Editing a nanobody against TsaE

The starting design is a 114-residue nanobody that sits against a patch of helices and loops on TsaE, a tRNA threonylcarbamoyladenosine biosynthesis protein from candidate phyla bacteria. Every structure and every statement about binding here comes from computation rather than experiment.

The target sequence: MKTYITKNSEETEKLGRSLARSIKPPAIIALESDLGGGKTTLVKGLAKGLGIKENVVSPTFVLERIYRIPKRPYSLYHYDLYRIKPDDILVDEILENAKDNVVAIEWAEKIAKKLPKIAIRVRIYSLREQDKRKIAIKGPTG

The starting nanobody: QVQLQESGGGLVQAGGSLRLSCAASGSTSSIYSMGWYRQAPGKQREFVAISFGKLINYAGSVKGRFTISRDNAKNTVYLQMNSLEPEDTAVYYCNVESITGDYWGQGTQVTVSA

Residues are numbered sequentially along each chain, with no antibody scheme. On the helical side of the site, the binder's Y32 in CDR1 meets target D92 and L95, while its I99 in CDR3 rests against target D88, V91 and D92. In CDR2, binder F52 lies among target P26, K99, P116 and I118. The target's K117, on a loop, is surrounded by binder Y37, N95, E97, D102 and W104, and the end of the target chain, G142, rests on binder F47 and I50. Each variant is made from the best design so far, called the working design, and compared with it.

After S30H, the binder is predicted to show a large gain in affinity over the starting design. The serine, in CDR1, has no steady contact with the target, whereas the histidine forms a hydrogen bond to target D92. The longer side chain probably helps by bringing a donor within reach of that helix's carboxylate. S30H becomes part of the working design.

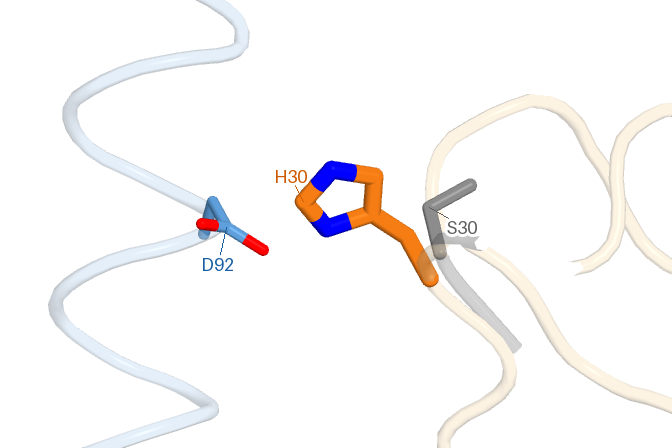
S30H beside target D92, with the old side chain in gray, the new one in orange and target residues in blue. Dashes in these pictures mark polar contacts in a single prediction; a bond that most other predictions lack is treated as absent in the text.

Should Y32F be adopted, the target is expected to be held far more weakly. The binder's tyrosine hydrogen bonds to target D92 and leans on L95, but with phenylalanine the nanobody cannot be placed with confidence. The two side chains differ only by a hydroxyl, which suggests that the bond to D92 matters a great deal. Tyrosine stays.

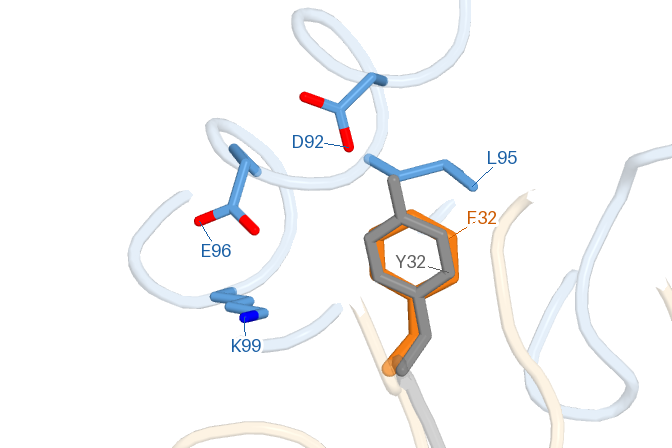
Y32F with target D92, L95, E96 and K99.

F52H leaves predicted affinity greatly diminished versus the working design. The CDR2 phenylalanine nestles against target P26, P116 and I118, all nonpolar, and the variant has no reliable bound arrangement. Histidine keeps a flat ring but is smaller and more polar, plausibly a poor match for this greasy surface. The edit is dropped.

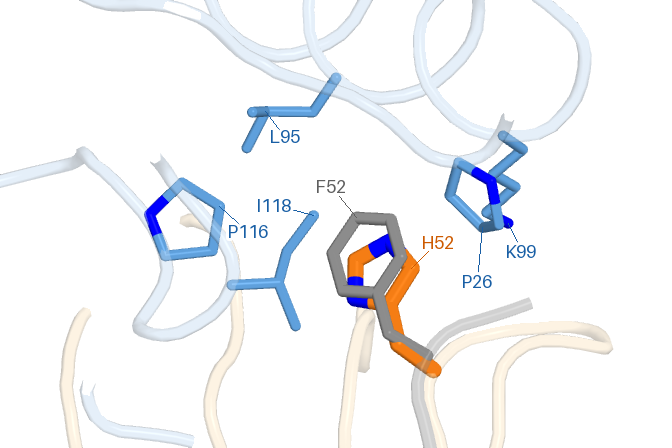
F52H, laid onto the earlier design's pose, with target P26, L95, K99, P116 and I118.

Variant T100G, modelled against the target, shows essentially no change in affinity. Neither threonine nor glycine makes a lasting contact from this CDR3 position, so there seems to be little at the interface to lose or gain. The working design keeps its threonine.

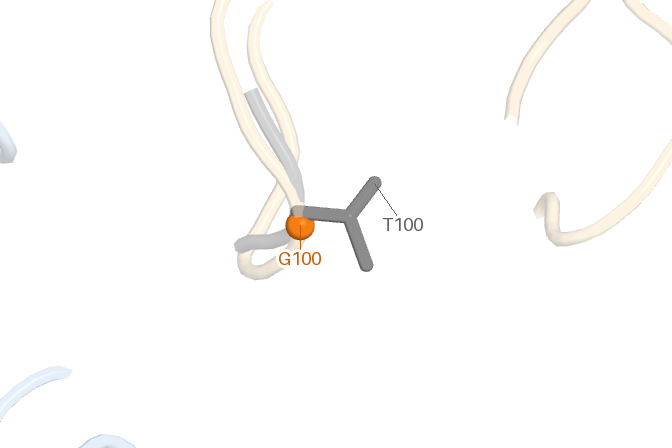
T100G, with no target residue close enough to be drawn.

Next to the working design, the E97S variant is predicted to bind far worse. In CDR3, the glutamate lies against target P116 and K117, forms a salt bridge with the lysine and hydrogen bonds to its backbone. Serine is neutral and much shorter, so it probably cannot take over these roles, although the variant's placement is too uncertain to show what it does. E97 is kept.

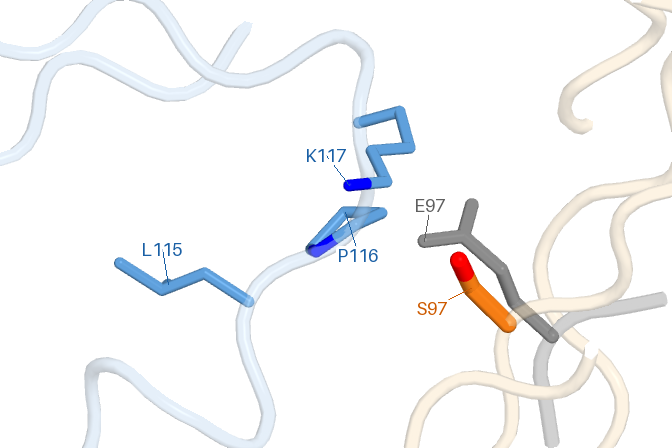
E97S with target L115, P116 and K117.

The F52V variant's computed affinity for the target decreases sharply. No dependable complex emerges once valine replaces the ring that covers target P26, P116 and I118. Valine is nonpolar but short and branched, so greasiness alone appears insufficient, and reach or a broad flat face may matter too. The working design is unchanged.

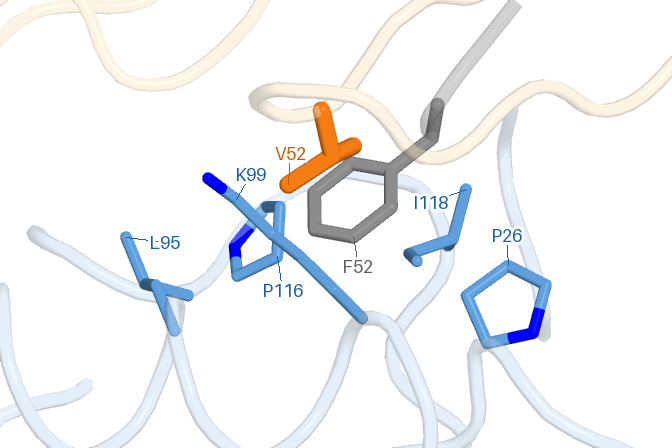
F52V with target P26, L95, K99, P116 and I118.

After N95T, the binder is expected to show a large loss in affinity. The CDR3 asparagine makes a hydrogen bond to target K117, and how the threonine variant would sit is unresolved. Threonine can also form hydrogen bonds, but its oxygen lies closer to the backbone and may fall short of the lysine. Asparagine remains.

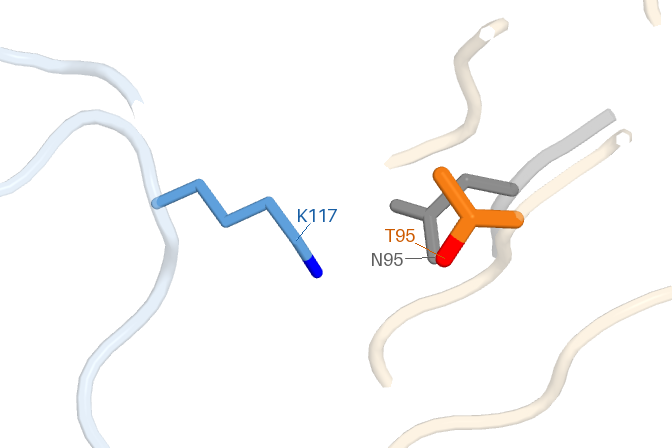
N95T with target K117.

Should N57R be adopted, the target is predicted to be held more tightly. The asparagine, in CDR2, only grazes target G142. Arginine lies against target P140 and makes a hydrogen bond to the backbone of G142. Its long stem and donor-rich tip seem well suited to the end of the target chain, where a proline offers nonpolar surface and a glycine leaves the backbone accessible. The working design is now S30H+N57R.

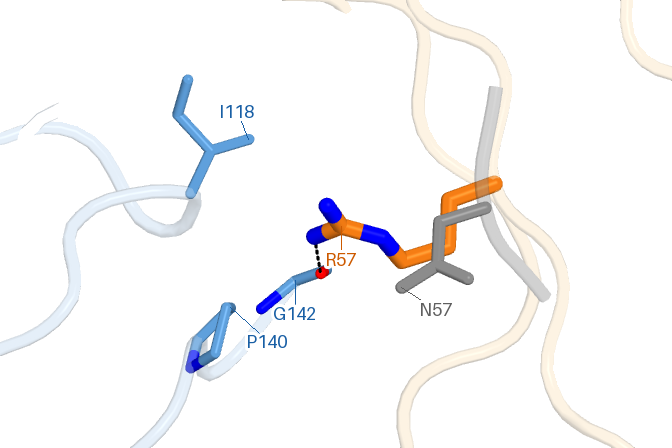
N57R with target I118, P140 and G142.

With Y32D, modelled affinity is greatly diminished versus this working design. The binder's tyrosine touches target D92 and L95 and hydrogen bonds to the former, while the variant settles into no trustworthy position. Aspartate removes the ring and would put a negative charge near target D92, and either change could be costly. It is not carried forward.

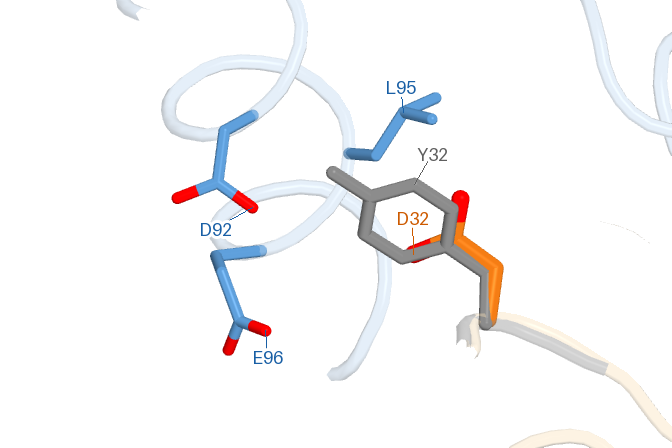
Y32D, laid onto the earlier design's pose, with target D92, L95 and E96.

Variant F52W, modelled against the target, shows a large loss in affinity. In the working design, the phenylalanine fits among target P26, K99, P116 and I118. Tryptophan is also aromatic, but its bulkier double ring may not fit the same space. That remains an inference, since the variant's contacts cannot be established. Phenylalanine stays.

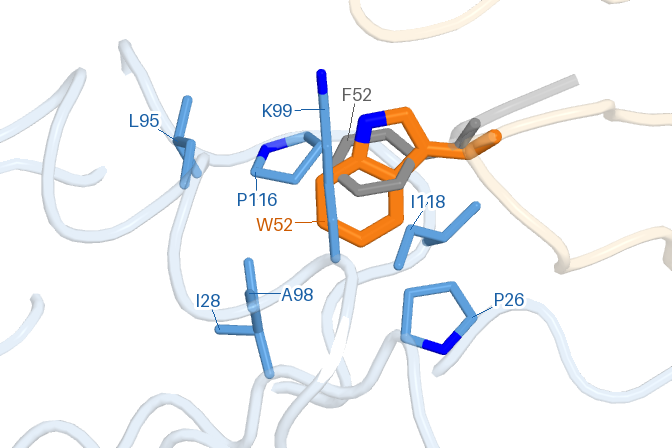
F52W with target P26, I28, L95, A98, K99, P116 and I118.

Next to the working design, the D102P variant is expected to bind far worse. The CDR3 aspartate forms a salt bridge with target K117, and the proline variant yields no convincing complex. Proline both removes the charge and restricts the backbone, so the loss could reflect the missing bridge, a reshaped loop or both. The edit is set aside.

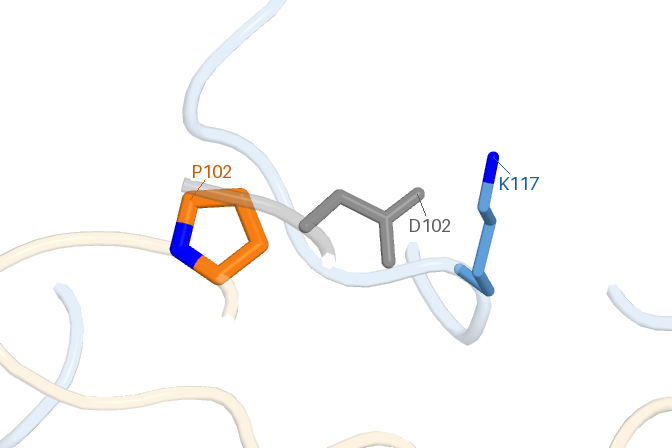
D102P with target K117.

The Y32K variant's predicted affinity falls steeply. Lysine could in principle pair with target D92, the tyrosine's hydrogen bond partner, yet no well-defined binding position is found. A flexible, charged chain is probably a poor substitute for a rigid ring that rests on target L95 and holds its donor in place. Y32 is retained.

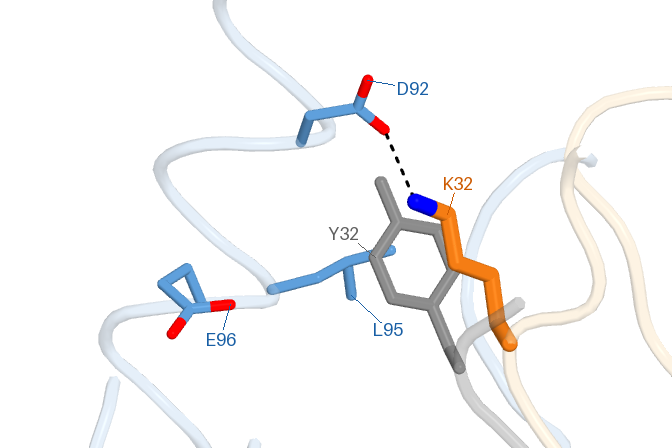
Y32K with target D92, L95 and E96.

After Y32A, the binder shows a large computed loss in affinity. A methyl group is unlikely to reproduce the tyrosine's hydrogen bond or its packing against target D92 and L95, and the variant's place on the target is unclear. Alanine adds neither charge nor bulk, which suggests that simply losing the tyrosine's interactions is enough to hurt. The working design stays as it is.

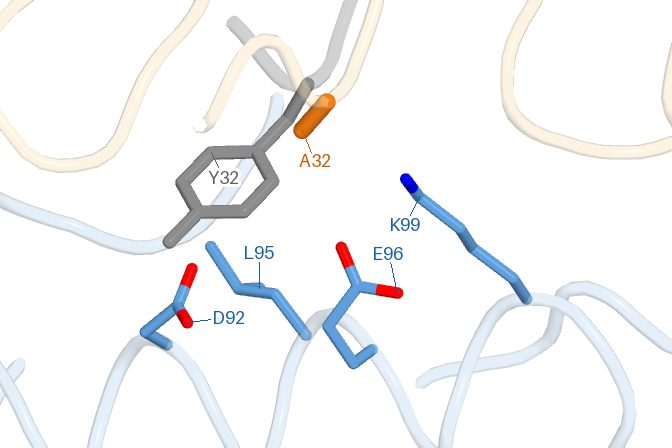
Y32A with target D92, L95, E96 and K99.

Should G53D be adopted, the target is expected to be held more weakly. The CDR2 glycine has no consistent contact. Aspartate reaches target K99, but also brings its negative charge close to target D100.

Contacts shift elsewhere too. Binder F47 now touches target T141, and binder K54 gains a salt bridge with target D100. Meanwhile, binder Y37 and R57 lose their hydrogen bonds to the backbone of target T141 and G142, respectively, and binder I50 comes away from G142. Charge repulsion and these losses plausibly outweigh the gains, and the edit is not kept.

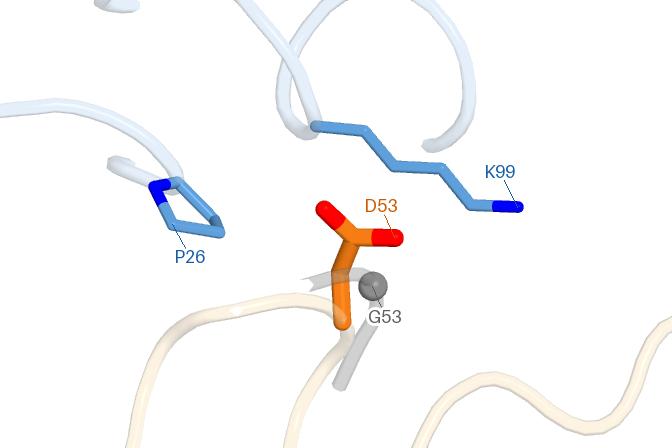
G53D with target P26 and K99.

With G53A, predicted affinity improves over the working design. Where glycine makes no steady contact, alanine's methyl group rests against target K99. Aspartate reaches that residue too, so the likely advantage is added packing without a negative charge beside target D100. Alanine may also steady the loop. G53A is carried forward.

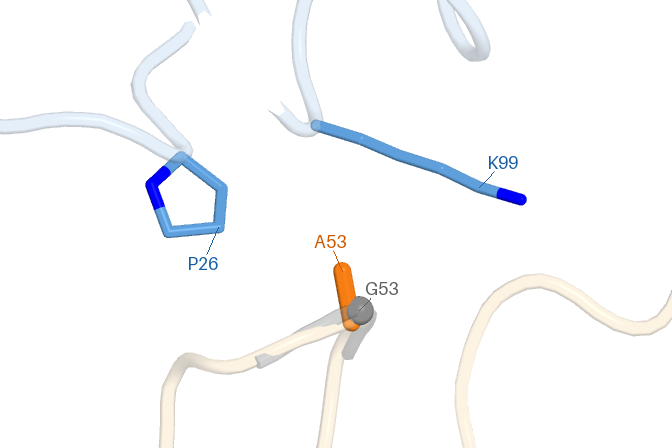
G53A with target P26 and K99.

The best design overall is S30H+G53A+N57R. It is predicted to bind far better than the starting nanobody, with moderate confidence in the modelled interface.

Its sequence: QVQLQESGGGLVQAGGSLRLSCAASGSTSHIYSMGWYRQAPGKQREFVAISFAKLIRYAGSVKGRFTISRDNAKNTVYLQMNSLEPEDTAVYYCNVESITGDYWGQGTQVTVSA

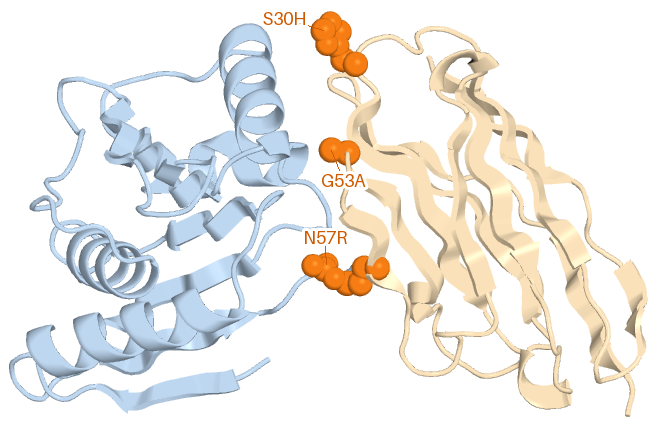
The whole final complex, with the target in pale blue, the binder in pale orange and the side chains that differ from the start as orange spheres.

Against this site on TsaE, the predictions favor a binder that preserves its central contacts. Binder position 32 suits tyrosine, with a ring for target L95 and a hydroxyl for target D92, over phenylalanine, aspartate, lysine or alanine. Position 52 suits phenylalanine against target P26, P116 and I118, where more polar, smaller and larger replacements all fare much worse. Around target K117, the preferred partners are the binder's asparagine at 95 and its acidic side chains at 97 and 102. Binder Y37, I99 and W104 also contribute contacts, though no variant tests them.

The predicted gains come from binder positions that start with little or no contact: histidine at 30 to hydrogen bond with target D92, a small neutral alanine at 53 to touch target K99, and a long arginine at 57 to reach target P140 and G142. The predictions favor adding such contacts while avoiding an acid beside target D100, changes to the binder's rings at 32 and 52, or the loss of the polar partners of target K117.